Interface replacements in an antibody Fv directed at a bacterial SRPBCC family protein

Target, a bacterial SRPBCC family protein: MRIEFSEFIPLPAEDVFAYFRTPADWVRLYGFAGHSEDRGAGWYAVPLQRFPFPLVAKNTALELPRLAHWEFRGFWRGCGEVRITERPGGVQLEGYEEITARWLPGLSWLLARLFMEREFRRIWALGCRRLRRQAGEAVA

Starting Fv: VH: EVQLVQSGAEVKKPGESLRISCKGSGYTFTSDSTTWVRQMPGKGLEWMGRIYLDSSHTNYSPSFQGHVTISADKSISTAYLQWSSLKASDTAMYYCARVDEDVFDILDYWGQGTLVTVSS VL: DIQMTQSPSSLSASVGDRVTITCRASQSISSYLNWYQQKPGKAPKLLIYAASILQSGVPSRFSGSGSGTDFTLTISSLQPEDFATYYCQQNVLAPPKTFGQGTKVEIK

The predicted pose of the binder on its target:
């Protein structure tokens, strides 16, 4: 499954990229417990609010403050990337996630795909909401 | 068949060192992690710490940090729990358990336990 | 650290009874909760993970429910082999992955 996103965020590039320096930083965008687990060698386990299966991820490319690429292992497989381009008044945050999961018995492939896609789009929306809130606080 | 086989019971005196072992078989030892759990006589289970075998990274409960050392030898699929100086309060049953890599720290297969008795 | 409190500490019940054990976390753990069974002289056995998912090979009379701070293990019809001590464990990502103090189930 592939999810693409592009959003304008009225924050400096460094402030946005702070959430992508390691997979542990993702939890600050959408983490319900505010914690991640360091598994060593650059791997982190990041909790998902509605799934008992963490995102286990490692950054495989990092170009500060403009690009992070990561891969997943464990229950979730695939990769993702964010790219930050400076624009007047903020940044354009673009990226994608290509994610598959271990198939659960008894679920149709189509229904499982739609459920997973909806959930990962929801997670992205939560992250964008957090970033926009941060931008509003900086103005105040 | 997944199995974890622990070293035999130990009787020690306070101040002595000890290393107990947990040998895994029937799975890829280095793709999972191994957790140690203490059970004092007549008491409940206590999470002590865990080692991720592919990275050798360890996490400890604050109650055991600096008191025990968790390590592994990947070549023989064996994890270790070690004390440099035992105390009488270390008298307990010690279990190792395998952690399923797909879920956070579920202990799906357990060793038989190693009883450690520390008395003067 | 997240404290896990089980109740009751022990109970007595008859074969065929519905048994309910509760577990409370000192802060929200979402659904990151496991249940284990331990019989005397034996290692613990995983029954339920993620609050409600039965481990393979666990009888369907066992069920788990709850989210956030309050969780329940239910045995719908107690069997003679269910005499044991039951432990909950939170496994939210930050160590330690604390256990509850246990609930001993005895047959009358």
């Amino acid at each position: 499954m592939r999810i693409e996103f592009s959003e304008f965020i009225p924050l400096p590039a460094e402030d946005v990229f702070a959430y992508f320096r390691t997979p542990a930083d993702w939890v600050r965008l959408y983490g319900f417990a505010g914690h991640s687990e360091d598994r060593g060698a650059g791997w982190y386990a990041v909790p998902l609010q509605r799934f008992p299966f963490p995102l286990v991820a490692k950054n495989t490319a990092l170009e500060l403050p403009r690009l992070a690429h990561w891969e997943f292992r464990g229950f979730w497989r695939g990769c993702g990337e964010v790219r930050i381009t400076e624009r007047p008044g903020g940044v354009q945050l673009e990226g994608y996630e290509e994610i598959t999961a271990r198939w659960l018995p008894g679920l149709s492939w189509l229904l499982a795909r739609l459920f997973m896609e909806r959930e990962f789009r929801r997670i992205w929306a939560l992250g964008c909401r957090r970033l926009r809130r941060q931008a509003g606080e900086a103005v105040a | 068949e997944v199995q974890l086989v622990q070293s035999g019971a130990e009787v020690k005196k306070p101040g002595e060192s000890l290393r107990i072992s947990c040998k895994g078989s029937g799975y890829t030892f280095t793709s999972d992690s191994t957790t140690w759990v203490r059970q004092m006589p007549g008491k409940g289970l206590e999470w002590m710490g865990r080692i991720y075998l592919d990275s050798s990274h360890t996490n400890y409960s604050p109650s055991f940090q600096g008191h025990v050392t968790i390590s592994a030898d990947k070549s023989i699929s064996t994890a270790y729990l070690q004390w440099s100086s035992l105390k009488a309060s270390d008298t307990a049953m010690y279990y190792c358990a395998r952690v399923d890599e797909d879920v956070f720290d579920i202990l799906d297969y357990w060793g038989q336990g190693t009883l450690v008795t520390v008395s003067s | 650290d997240i404290q896990m409190t089980q109740s009751p500490s022990s109970l007595s019940a008859s074969v065929g009874d519905r048994v309910t054990i509760t577990c409370r976390a000192s802060q929200s753990i979402s659904s990151y909760l496991n249940w284990y069974q331990q019989k005397p002289g034996k290692a613990p056995k995983l029954l339920i993970y993620a609050a409600s998912i039965l481990q393979s090979g666990v009888p369907s009379r066992f069920s788990g429910s709850g989210s956030g701070t309050d969780f329940t293990l239910t045995i719908s019809s107690l069997q003679p082999e269910d005499f044991a001590t039951y432990y909950c464990q939170q496994n939210v990502l930050a160590p330690p992955k604390t256990f509850g103090q246990g609930t001993k189930v005895e047959i009358k």

The modelled site had two chemically distinct parts. A charged patch, comprising target E37, D38, R39 and R73, was met mainly by CDR-H2. A more hydrophobic surface, formed by target F32, strand residues A45 and V46, and the P47–P54 loop, was covered by the VL loops and VH F104. All structures and effects on binding described here were predicted by computation, and none was measured.

Binder residues are marked VH or VL and numbered sequentially along each chain; unmarked residues belong to the target. Each trial was made from, and compared with, the best design up to that point, called the parent.

Trial 1. VH D54→N + VL Y32→W. In the starting design, VH D54 formed a salt bridge with R73. VL Y32 lay against F32, P47 and P52 and hydrogen-bonded to the backbone of L48 and F51. The variant came out far behind in the prediction and could not be placed reliably on the target. Asparagine lacks the charge for the salt bridge, and tryptophan is bulkier than tyrosine and has no hydroxyl, so either replacement could have been responsible.

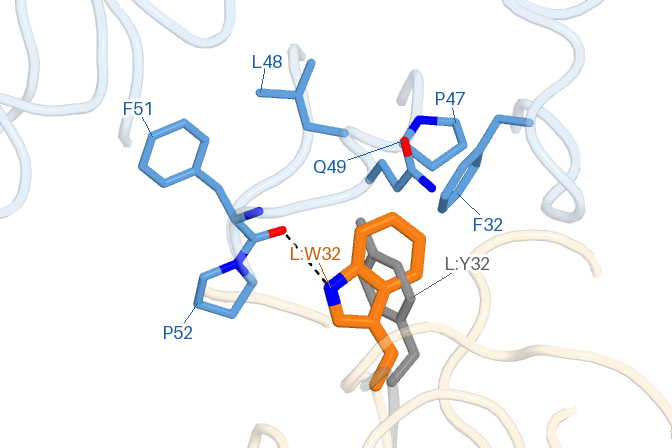
VL Y32→W, with the old side chain in gray, the new one in orange, and target F32, P47, L48, Q49, F51 and P52 in blue. The close-ups each come from a single predicted structure, whose polar contacts are dashed; the discussion ignores those that don't recur across predictions.

Trial 2. VL A50→K + VL A94→L. These alanines rested against P52 and H35, respectively. The pair was predicted to impair binding severely, and no dependable complex emerged. A long, charged lysine may have fitted poorly against the target proline, although its effect could not be separated from that of the leucine.

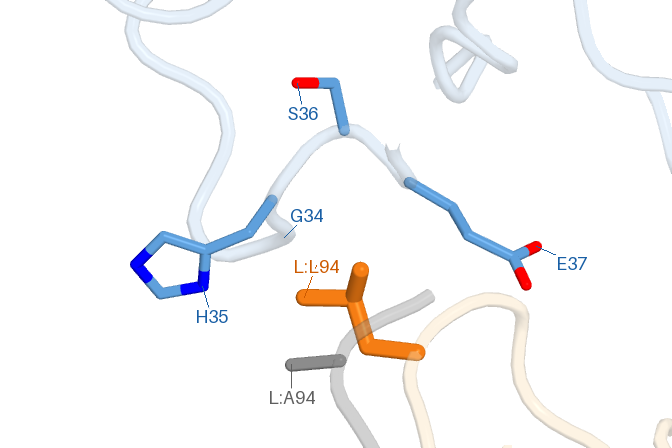
VL A94→L beside target G34, H35, S36 and E37.

Trial 3. VH D102→E + VL Y32→Q. VH D102 lay against target R102 in a salt bridge, while VL Y32 held the proline-rich loop. This design ranked about level with the parent and was not kept. The glutamate contacted G74, paired with R77 and made a backbone hydrogen bond with F75; the glutamine bonded to the P52 backbone. VH Y52 and VL K97 lost their polar links to E37, as did VL S30 to Q49. The new contacts may have offset the losses.

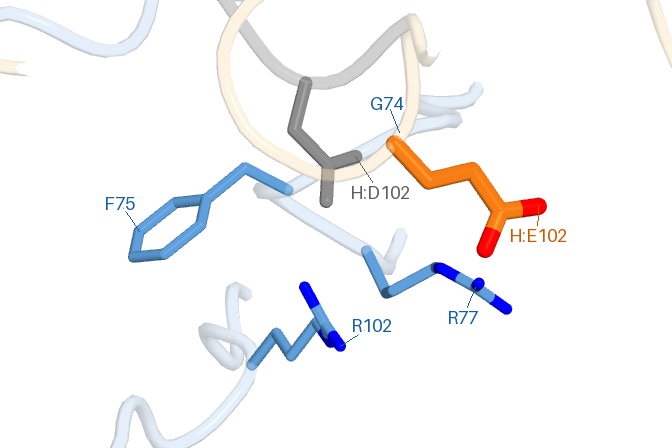
VH D102→E with target G74, F75, R77 and R102.

Trial 4. VH D102→E + VH V103→M. The aspartate was paired with target R102, and the valine only grazed F53. Predicted binding was essentially unchanged, so the parent stayed. The glutamate again reached G74 and R77, and the methionine lay against R102. However, VH R50 lost its salt bridge to E37, and VL Y32 lost its packing with P47 and its bond to L48. Contacts appeared to have been exchanged without net benefit.

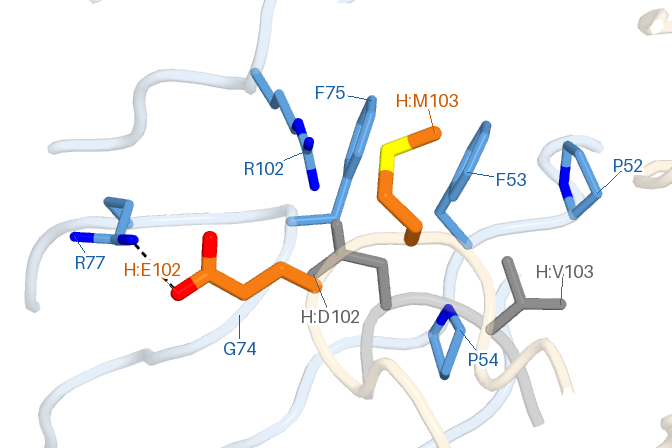
VH D102→E + VH V103→M among target residues including F53, G74, F75, R77 and R102.

Trial 5. VH D54→H + VL Y32→F. The original residues supplied the salt bridge to R73 and the hydrogen bonds to the L48 and F51 backbone. The variant scored far below the parent, with no trustworthy placement from which to read contacts. Phenylalanine preserves the ring but not the hydroxyl, and histidine offers arginine no negative charge, so polar anchors were plausibly weakened on both parts of the site.

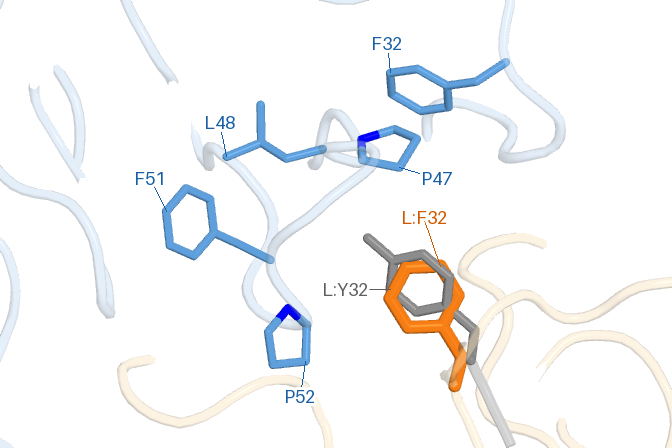
VL Y32→F with target F32, P47, L48, F51 and P52.

Trial 6. VH D54→L + VH E101→V. VH D54 paired with R73, whereas VH E101 made only marginal contact with R39. The result was a much poorer predicted binder whose position on the target was uncertain. Exchanging two acids for hydrophobic residues probably reduced charge complementarity with this arginine-rich surface.

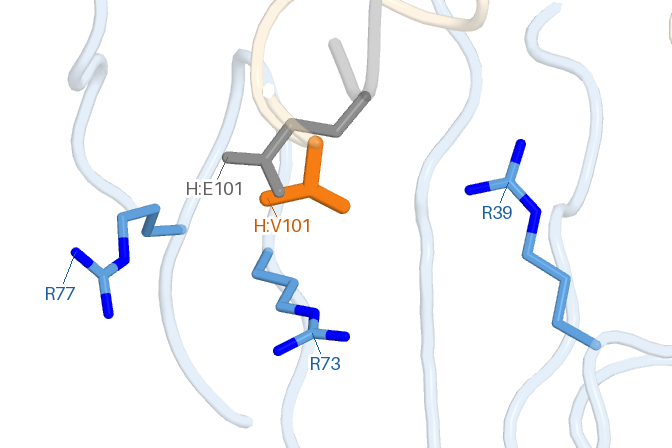
VH E101→V with target R39, R73 and R77.

Trial 7. VH D54→A + VL A50→V. The parent residues contacted R73 and P52, respectively. This design ranked far lower and gave no reliable binding arrangement. All four variants lacking VH D54 had now fared similarly, suggesting that its salt bridge mattered. Each carried a second replacement, however, and here the branched valine might also have crowded P52.

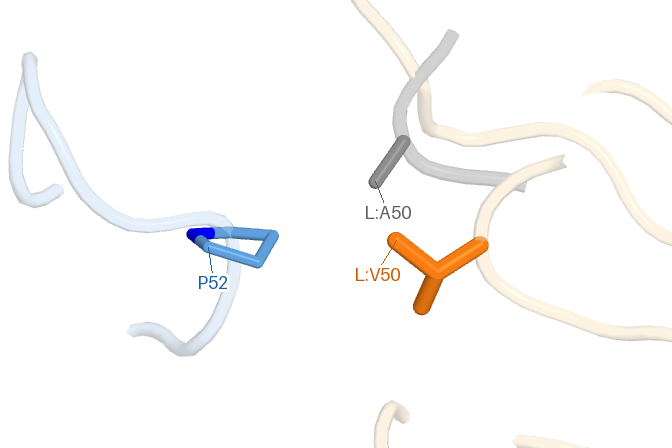
VL A50→V beside target P52.

Trial 8. VH T28→K + VH Y52→F. VH T28 had no persistent target contact; VH Y52 lay against R39 and hydrogen-bonded to both E37 and R39. The variant came out ahead in the prediction and became the parent. The phenylalanine kept the packing against R39 without the hydrogen bonds, and the lysine made no lasting contact. The hydroxyl thus seemed dispensable, perhaps because its bonds barely repaid the cost of shedding water, but neither replacement could be credited alone.

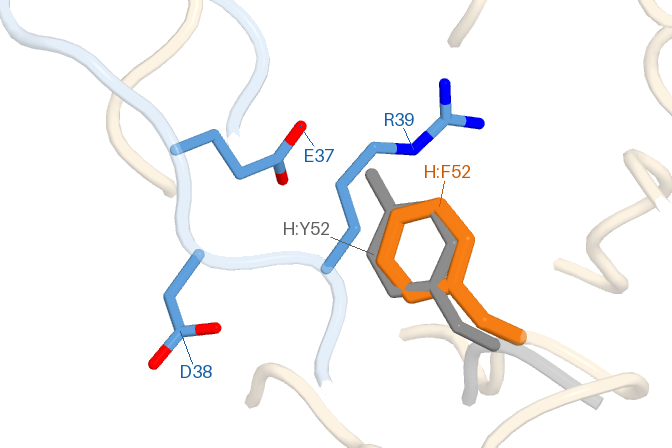
VH Y52→F with target E37, D38 and R39.

Trial 9. VH D102→Y + VL Y32→M. In the new parent, VH D102 only brushed G74, F75 and R102. VL Y32 contacted P47, P52 and P54 and still bonded to the L48 and F51 backbone. The design scored below the parent. The new tyrosine lay against R102, but the methionine scarcely reached L48, and the salt bridge from VL K97 to E37 disappeared. Losing the hold on the proline-rich loop probably outweighed the added packing.

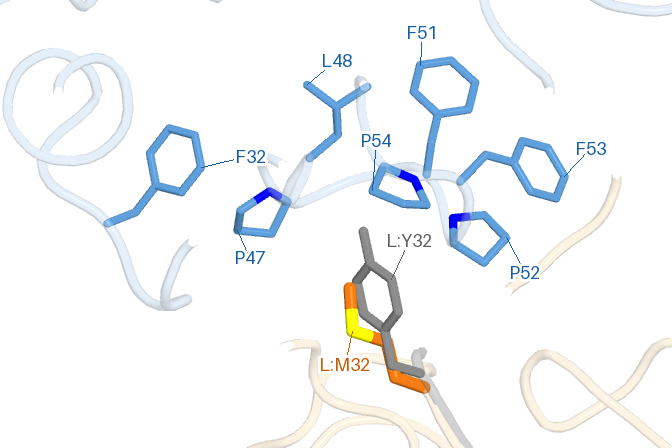
VL Y32→M with target F32, P47, L48 and F51–P54.

Trial 10. VH E101→S + VL Y32→N. VH E101 lightly touched G74 and F75, while VL Y32 engaged the prolines and backbone of the target loop. Together the replacements were predicted to impair binding greatly, leaving no credible model of the complex. Asparagine was probably too short to reproduce the tyrosine's contacts, though removal of the CDR-H3 charge may also have contributed.

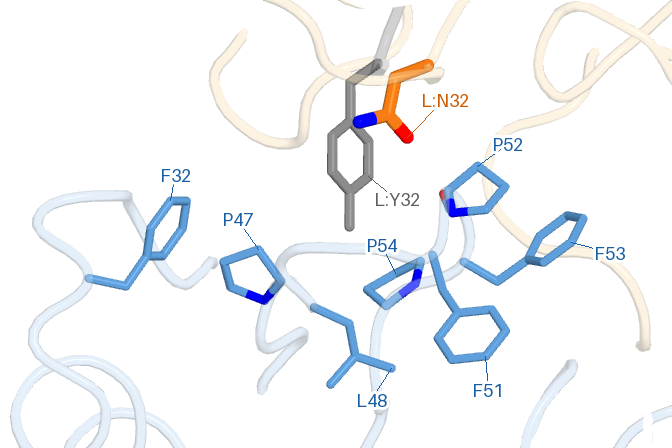
VL Y32→N with target F32, P47, L48 and F51–P54.

Trial 11. VH D102→E + VL L93→P. The aspartate had only glancing contacts with G74, F75 and R102, and the leucine covered A45, V46, P47 and P54. The variant ranked higher, and both replacements were carried forward. VH E102 made a backbone-to-backbone hydrogen bond with F75, and VL P93 retained the packing against A45, P47 and P54. Proline may have stiffened CDR-L3 while still suiting the hydrophobic surface. VH D102→E had brought no net gain in trials 3 and 4, but those had different partners and a different parent, so the source of the improvement remained open.

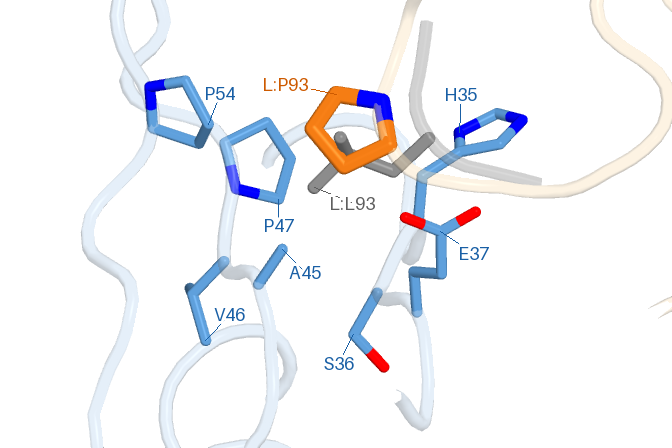
VL L93→P with target H35–E37, A45–P47 and P54.

Trial 12. VH T58→I + VH V103→S. VH T58 made no consistent contact, and VH V103 only skimmed F53 and F75. This design was a better predicted binder and became the parent. The isoleucine likewise had no regular partner and the serine hardly touched F75, but neighbouring VH F104 gained packing against F75. A smaller residue at VH 103 may have let the two rings meet, although an indirect effect of the isoleucine was not excluded.

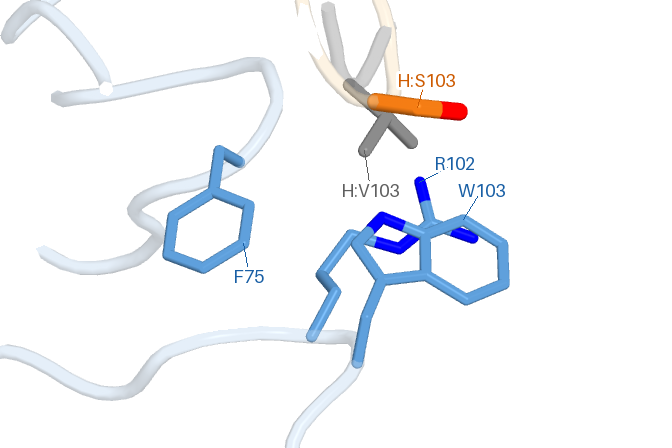
VH V103→S with target F75, R102 and W103.

Trial 13. VH I106→V + VL A94→E. VH I106 had no stable contact with the target, and VL A94 rested against H35. The variant scored about the same as the parent, which was retained. The valine stayed uninvolved and the glutamate still lay against H35, while VL P93 lost a backbone hydrogen bond to E37 present in the parent. VL position 94 apparently had room for a larger polar residue, with no evident benefit.

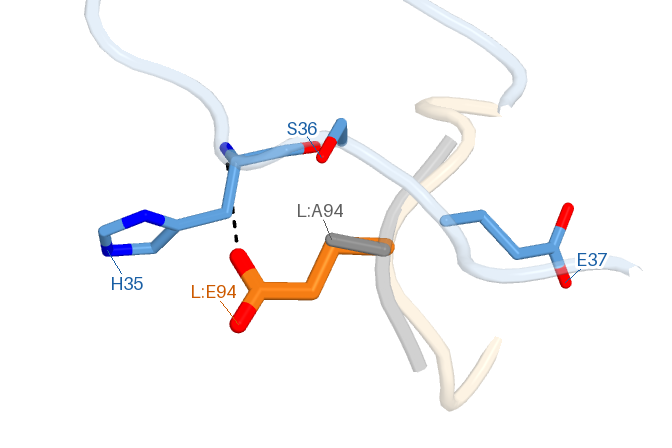
VL A94→E beside target H35, S36 and E37.

Trial 14. VH H57→Y + VL K97→N. VH H57 lay along D38, R39 and G40 and hydrogen-bonded to the D38 backbone; VL K97 by now made only slight contact with E37. The design fell far behind in the prediction, with no reliable placement, and was not kept. Tyrosine may have been too large to reproduce the histidine's fit against the strand, although losing a positive charge near E37 could also have mattered.

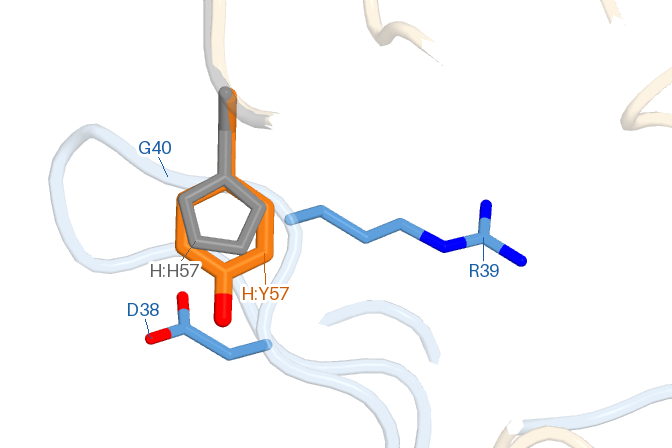
VH H57→Y, with the variant laid onto the parent's pose, beside target D38, R39 and G40.

The best design overall was that of trial 12, a far better predicted binder than the starting Fv, with a confidently modelled interface. It carried VH T28→K + VH Y52→F + VH T58→I + VH D102→E + VH V103→S + VL L93→P.

Final Fv: VH: EVQLVQSGAEVKKPGESLRISCKGSGYKFTSDSTTWVRQMPGKGLEWMGRIFLDSSHINYSPSFQGHVTISADKSISTAYLQWSSLKASDTAMYYCARVDEESFDILDYWGQGTLVTVSS VL: DIQMTQSPSSLSASVGDRVTITCRASQSISSYLNWYQQKPGKAPKLLIYAASILQSGVPSRFSGSGSGTDFTLTISSLQPEDFATYYCQQNVPAPPKTFGQGTKVEIK

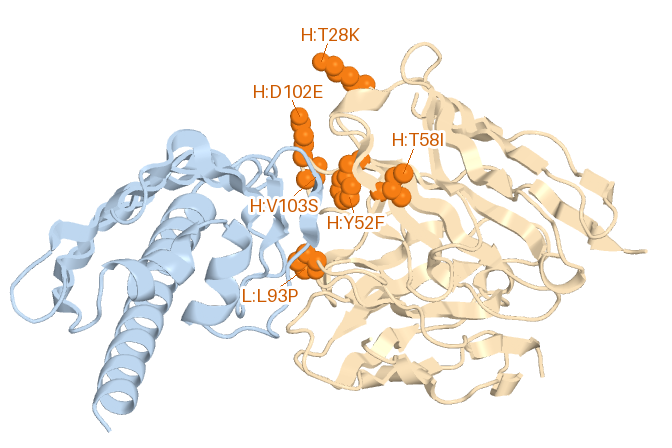
The whole final complex, with the target in pale blue, the binder in pale orange and the side chains that differ from the start as orange spheres.

At the charged patch, the predictions favored complementary charges: VH R50 opposite E37, VH D54 opposite R73 and VH D105 opposite R39. Because E37 and R39 lay close together, VH R50 and VH D105 each also sat near a like charge. Compact polar residues, VH S55, VH H57 and VH N59, hydrogen-bonded to the strand's backbone, while an aromatic ring without a hydroxyl sufficed at VH 52.

On the hydrophobic surface, they favored tyrosine at VL 32, which combined ring packing with hydrogen bonds to the target backbone. Small residues at VL 30, VL 31 and VL 50 fitted against the same loop, proline at VL 93 covered A45, P47 and P54, and VH F104, next to a small serine, met F53 and F75.

The changes to avoid, on these predictions, were removing the acid at VH 54 or VH 101, enlarging VL A50 or VH H57, and replacing VL Y32, which at best broke even. Because every trial combined two replacements, these preferences for single positions remained inferences.